# Changes to a minibinder against the copper chaperone PCu(A)C

Target, PCu(A)C from Thermaceae: MRWTALLVLMGVALAQPLRLEQGWVRRVPGDVTAAYMVLYNPGDRPVRIVGASSPIASRVEFHQTTRGGHDHHADLSAMRRVAALVVPARGRLEVLPGGYHLMLYGLREKNPRPLQEGQRVAITLRLEGGGSVTFSLPVETR

Starting minibinder, 80 residues: DDDDDDDDVFVFPFDRSNPERGAELLRRRYRRIRRAKRRARRRGASRRELRRLRRREEFVLGFAAFVLGDLGVEFEPVPQ

The predicted pose of the binder on its target:
Amino acid sequence: MRWTALLVLMGVALAQPLRLEQGWVRRVPGDVTAAYMVLYNPGDRPVRIVGASSPIASRVEFHQTTRGGHDHHADLSAMRRVAALVVPARGRLEVLPGGYHLMLYGLREKNPRPLQEGQRVAITLRLEGGGSVTFSLPVETR
Amino acid sequence: DDDDDDDDVFVFPFDRSNPERGAELLRRRYRRIRRAKRRARRRGASRRELRRLRRREEFVLGFAAFVLGDLGVEFEPVPQ
């Protein structure tokens, strides 16, 4: 009646579709902040990320910022919401300042005190096809 | 509903060499949006109009957090 299922603690814990190579949540005193990350896809198919959530935010959106090109202002900035992010097969997606970022809204409602340097924040990414992955990111002043 | 596409883009002429000036201009736009929301509520504006104003406010706050945070400039006073 006993299982001596020793334990091949299989690669089940290591079979995540995405790996976090770096990431942080920007420490700001206001109601809105950004999160950044570098995601690696060790698989042989692209991974589409179609949503995100966090306990510290009432809503999370994917945004992309581009700096002006041929408009009237050399420093014109555009920010737009994007519906999905794609991590290439065997590749990386950079969600870093100056490009993509996660925008976290509603911080004041969800957090009675401002986020603290070094505080750990859970960010859950929802994948096309129904799966999800959750990472713990530190709050940092950068 | 399809006219929400323009609500997903926010464009602001921001001079990174003078970030305090950019922050003040952004605060002025934020205050204008807040006033517009207040007036719209008083006159019983449609849900679509109120959603557009909320979206514009969200984008201003997000732009402030993203851009001003990179430059170390505070957009909103610390509450308390």

The site had two main parts. Binder Asp8, Phe10 and Phe12, in and beside strand 1, made backbone hydrogen bonds to target Arg81, Met79 and Ser77. Binder helix 3 lay across a neighboring surface that included target Val32, Tyr36, His63 and His101, with salt bridges to Arg26, Arg59 and Glu61.

All structures and binding outcomes here were computed predictions, not measurements. Each candidate was built from the best design so far, the incumbent, and compared with it.

## The strand pairing and the face of helix 3

Modeling suggested that D8E+F10R+A65R+E76R loosened binding relative to the starting design. No reliable pose emerged. Three new arginines faced a site already rich in arginine, so charge repulsion was a plausible cause.

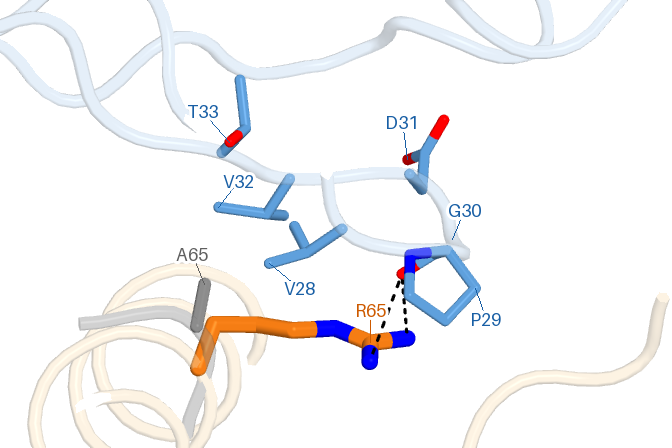
A65R beside target Val28 through Thr33, with the old side chain gray, the new one orange and target residues blue. Dashes in these pictures mark polar contacts in a single prediction; only those that persist from model to model count as bonds in the text.

The F14W+E58D+A65L+E76D candidate was predicted to bind about as well as the incumbent and was not kept. Binder Trp14 gained hydrogen bonds to target Asp75 and Ser77. Binder Leu65 traded a backbone hydrogen bond to target Arg26 for packing against Val28 and Val32 through Ala34, while binder Arg55 lost its salt bridge to target Glu61. Gains and losses may have canceled.

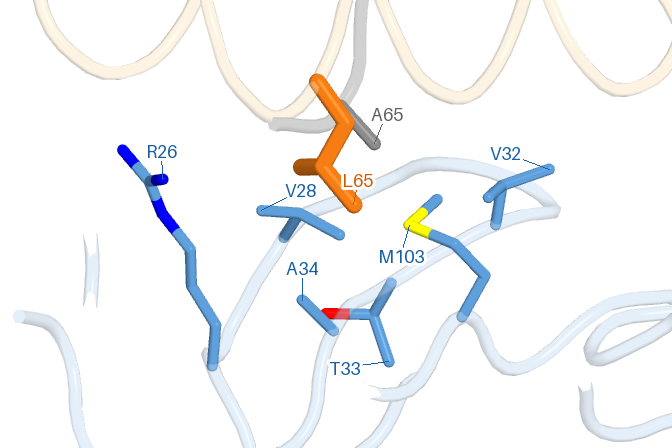
A65L among target Arg26, Val28, Val32, Thr33 and Ala34.

Next, F10H+E58S+A65R was examined, and predicted binding was diminished. The binder could not be placed with confidence. Serine could not reproduce the salt bridge from binder Glu58 to target Arg59, and Arg65 again added positive charge; either might have contributed.

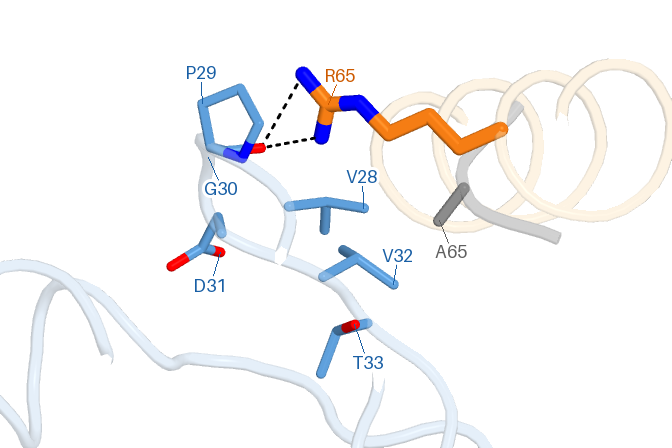
A65R near target Val28, Pro29, Asp31 and Val32.

With G62K+D70S+E74D, modeled binding suffered, and the pose was uncertain. Binder Gly62 had grazed target Val32, Met79 and Met103, where a long, charged lysine probably fit poorly. Ser70 also removed the charge that had paired with target Arg26.

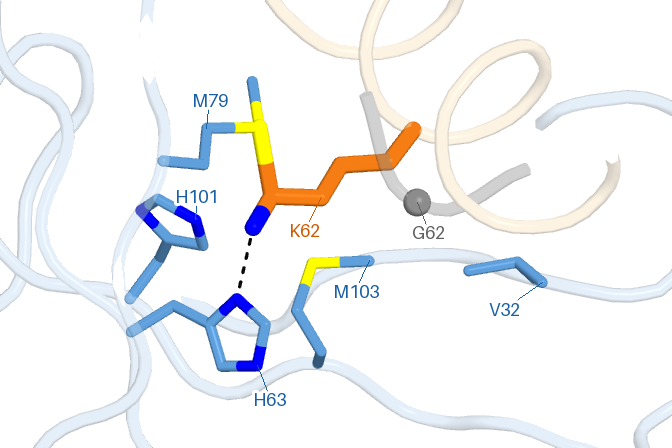
G62K among target Val32, His63, Met79 and Met103.

Under D8S+R55M+F63Y+D70N, predicted affinity moved downward, again without a dependable pose. Binder Asp8, Arg55 and Asp70 had formed salt bridges with target Arg81, Glu61 and Arg26, respectively. Neutralizing them together may have cost too much, although Tyr63 could not be ruled out.

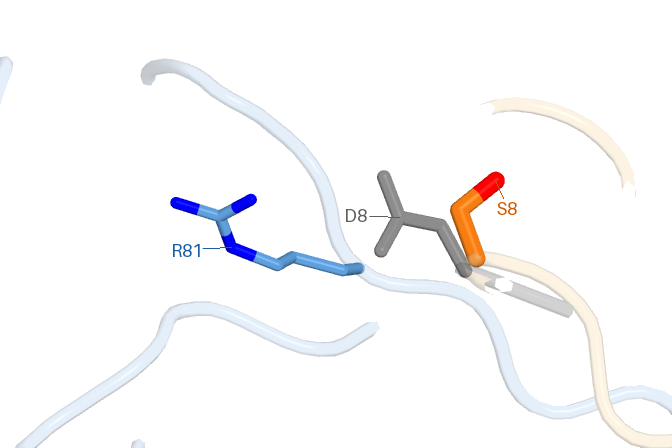
D8S beside target Arg81.

The modeled complex suggested that F14L+F59M tightened binding, and this candidate became the incumbent. Binder Phe59 had rested against target His63; the flexible, nonpolar Met59 kept that contact and also reached Met79. In the loop after strand 1, binder Leu14 turned a marginal contact with target Asp75 into a backbone hydrogen bond, and binder Arg16 gained a hydrogen bond to target Ser77. Neither change was tested alone.

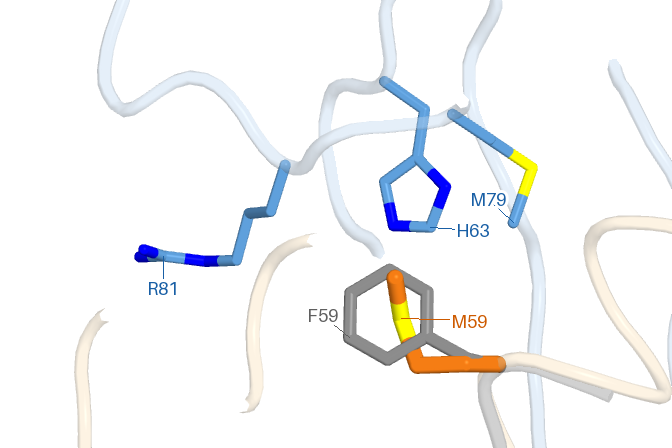
F59M with target His63, Met79 and Arg81.

## Helix 3 near target Arg26 and Tyr36

The F12V+L61I+A65D+F66D candidate was predicted to be a far weaker binder than the incumbent. It gave no trustworthy pose. Binder Phe66 had lain against target Tyr36, Thr65, Pro97 and His101. Adjacent aspartates may have been hard to accommodate there, and the β-branched Val12 and Ile61 may have altered the fit.

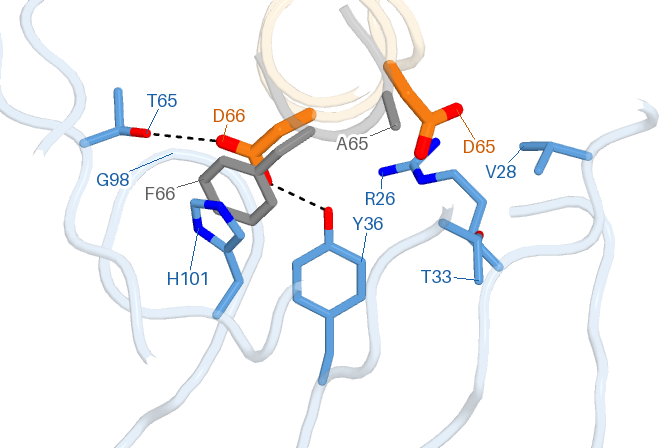
F66D and A65D near target Arg26, Val28, Tyr36, Thr65 and His101.

When F12L+R54K+F66D was examined, predicted binding was greatly enhanced, and all three changes were carried forward. Binder Asp66 hydrogen-bonded to target Tyr36 and Thr65, whose hydroxyl groups suit a carboxylate, while staying against His101 and making a backbone hydrogen bond to Arg26. Binder Leu12 kept the backbone pairing with target Ser77, and Lys54 had no stable contact. The binder lost Arg16's bond to target Ser77 and Asp70's salt bridge to target Arg26.

Asp66 offered the clearest explanation, but it was not isolated, and the previous candidate showed that it did not suffice in every setting.

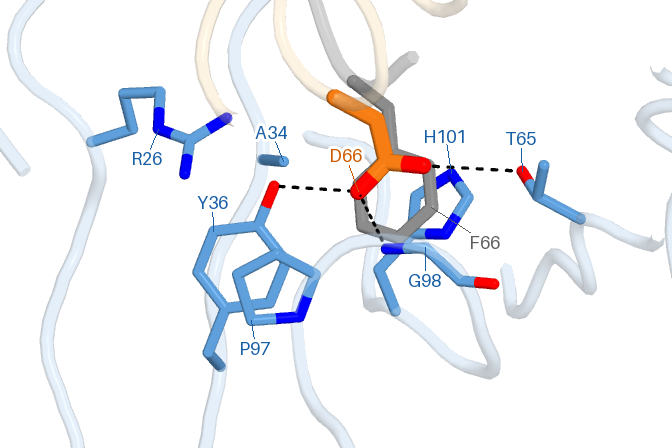
F66D among target Arg26, Tyr36, Thr65 and His101.

With E58Q+A65R+P79M, computed binding suffered badly. Binder Gln58 reduced the salt bridge with target Arg59 to a hydrogen bond, and binder Met79 lost proline's faint contact with target Arg108. Binder Arg65 gained hydrogen bonds to the target backbone at Pro29 and Val32. These perhaps failed to repay the lost ion pair and the cost of confining a charge beside valines.

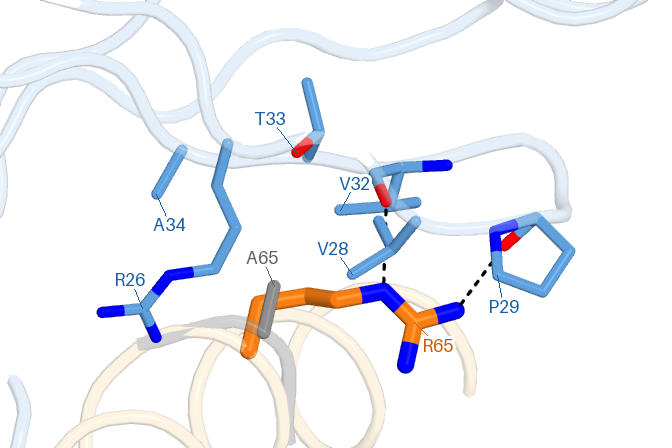
A65R with target Arg26, Val28, Pro29 and Val32.

## Around target Met79 and Arg80

Under R16K+G62I+F63K+D70N, predicted affinity fell sharply, and no convincing pose was found. Binder Phe63 had covered target Ser77 and Met79. A lysine there, next to a bulky replacement for Gly62, probably disrupted close nonpolar packing.

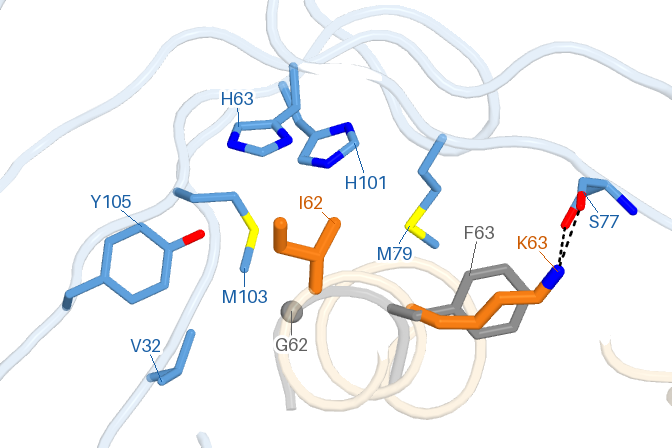
G62I and F63K near target Val32, Ser77, Met79 and Met103.

The modeled complex suggested that V9R+L61Q+F63A loosened binding greatly. Binder Ala63 only brushed target Met79, and binder Val11 and Leu14 lost their packing against target Ala78 and Ser77. Removing the ring may have left the strand less supported. Binder Arg9 and Gln61 kept their contacts, but put positive charge beside target Arg80 and a polar group against Val32.

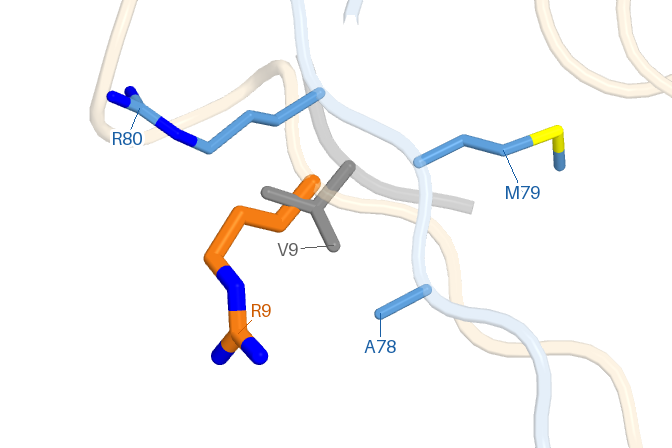
V9R beside target Ala78, Met79 and Arg80.

The V9E+L25R+R31E+R34V candidate was predicted to be a stronger binder and became the incumbent. The contacts did not explain this: binder Glu9 lay against target Arg80 as valine had, without a salt bridge, and the three helix 2 positions made no lasting contact. A lower positive charge may have suited the arginine-rich site.

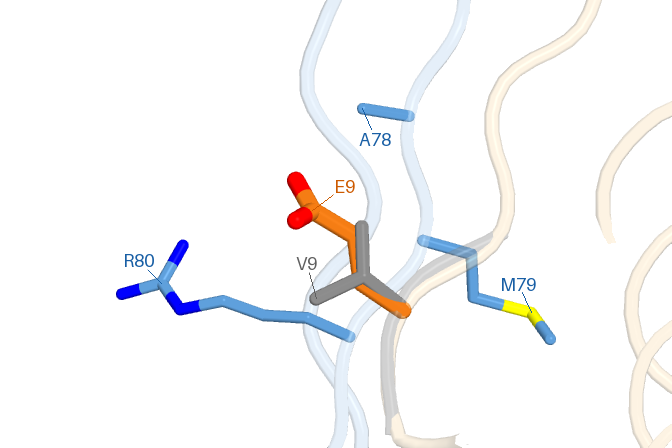
V9E beside target Ala78, Met79 and Arg80.

## The rim and outer surface

Next, N18Q+E24R+E49R was examined. Predicted binding was essentially unaffected, and the incumbent stayed. These binder positions, in a loop, helix 2 and helix 3, did not engage the target steadily before or after.

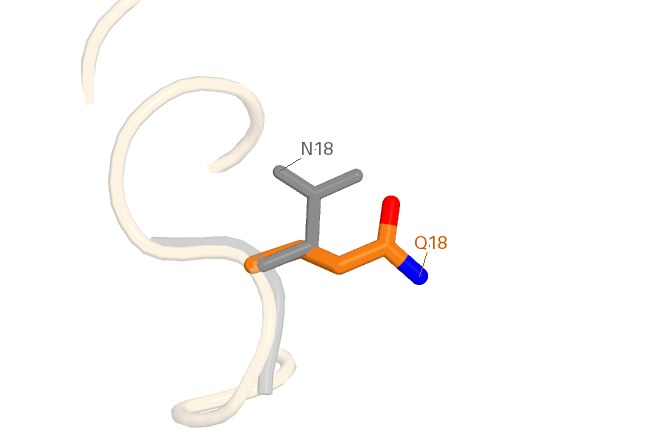
N18Q, with no target residue close enough to draw.

With R21A+E49R, modeled binding was about the same, and neither change was kept. Both helical positions remained off the interface. Binder Pro77 gained contact with target Pro29, to no evident benefit.

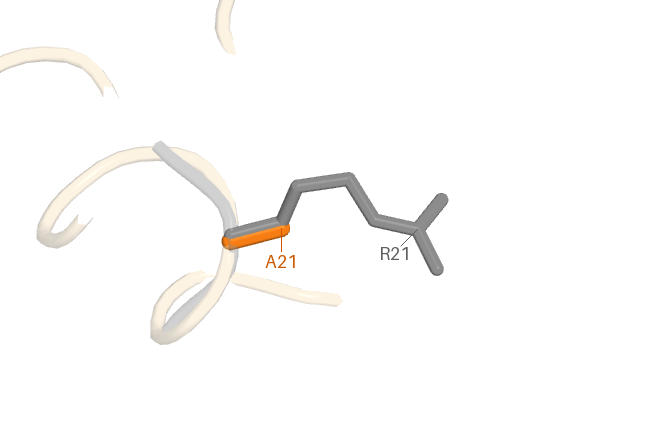
R21A, with no target residue in drawing range.

Under R21A+S46P+E49R, predicted affinity hardly moved, so the incumbent stood. The added loop proline also lacked a target partner. Binder Pro77 again met target Pro29, and binder Asp66 gained a hydrogen bond to the backbone of target Gly98, showing that extra contacts need not improve a prediction.

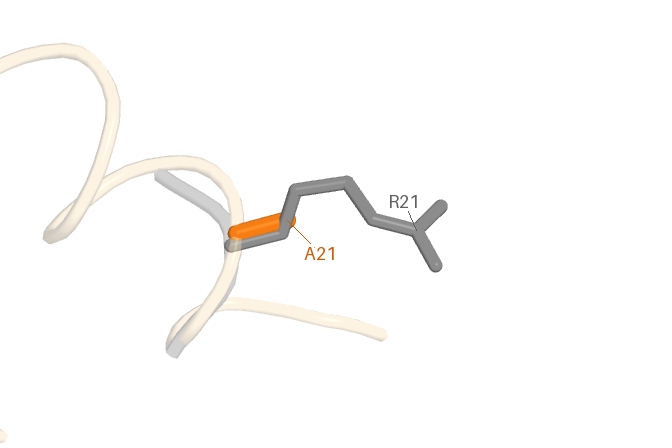
R21A, without any target residue near enough to show.

The modeled complex suggested that F10Y+D70E loosened binding greatly. Binder Tyr10 kept the backbone bond to target Met79, and Glu70 still lay against target Pro97. The contacts left unexplained why two conservative changes cost so much.

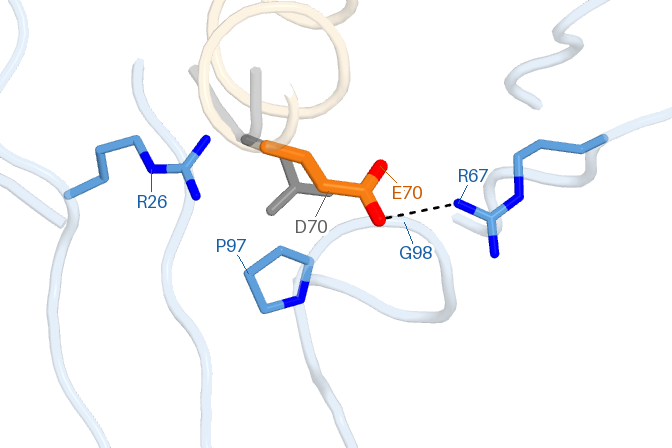
D70E near target Arg26, Arg67, Pro97 and Gly98.

The R21A+R51A candidate was predicted to bind much like the incumbent and was set aside. Neither helical position had a steady target contact before or after. Removing positive charge away from the interface was evidently not enough in itself.

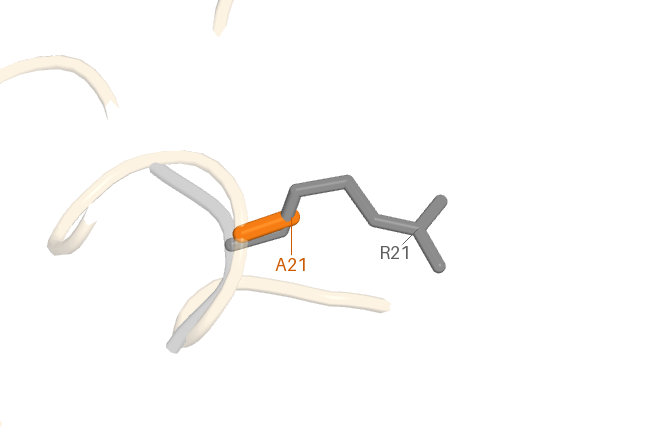
R21A, with no target residue close by to draw.

When D15E+R16N+F75E was examined, predicted binding was greatly diminished. Binder Asn16 removed a like-charge pairing with target Arg67 but gave up most of that packing, and Glu15 only skimmed target Asp75. Binder Glu75 and Lys54 gained salt bridges to target Arg108 and Asp31, while binder Asp70 came away from target Pro97. The lost packing may have mattered more than the new ion pairs, though the contacts did not settle this.

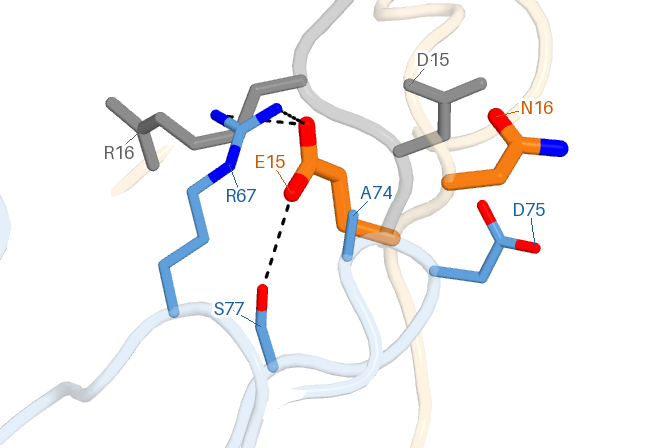
R16N and D15E near target Arg67, Ala74, Asp75 and Ser77, with the old binder laid onto the new pose.

## The whole interface

The best design carried V9E+F12L+F14L+L25R+R31E+R34V+R54K+F59M+F66D. It had a confidently modeled interface and was predicted to bind far better than the start.

Its sequence: DDDDDDDDEFVLPLDRSNPERGAERLRRRYERIVRAKRRARRRGASRRELRRLKRREEMVLGFAADVLGDLGVEFEPVPQ

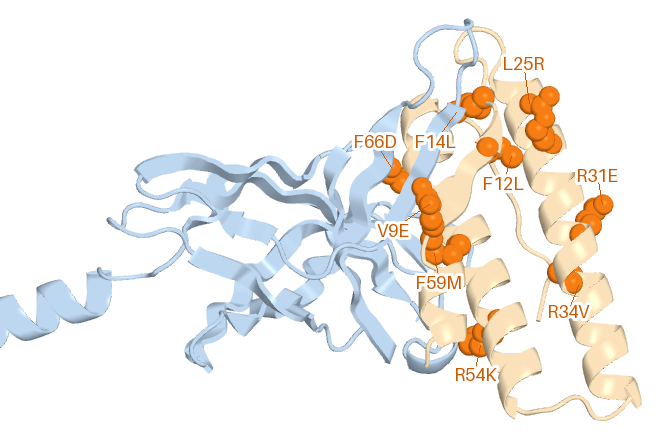
The final complex, with the target pale blue, the binder pale orange and side chains that differ from the start as orange spheres.

The predictions favored a binder whose backbone at positions 8, 10, 12 and 14 paired with target Arg81, Met79, Ser77 and Asp75. The best version had acidic side chains at 8 and 9 beside the target arginines, phenylalanine at 10 and leucines at 12 and 14.

On binder helix 3, they favored an acid at 58 for target Arg59, and methionine at 59 and phenylalanine at 63 around target Met79. They also favored leucine at 61, glycine at 62, a nonpolar residue at 65, aspartate at 66 facing target Tyr36 and Thr65, and aspartate at 70.

The predictions argued against bulk at binder position 62, charge at 65 and replacement of Phe10, Phe63 or Asp70. Changes confined to the outer surface made little difference. Because every candidate combined several changes, these preferences remained inferences about individual positions.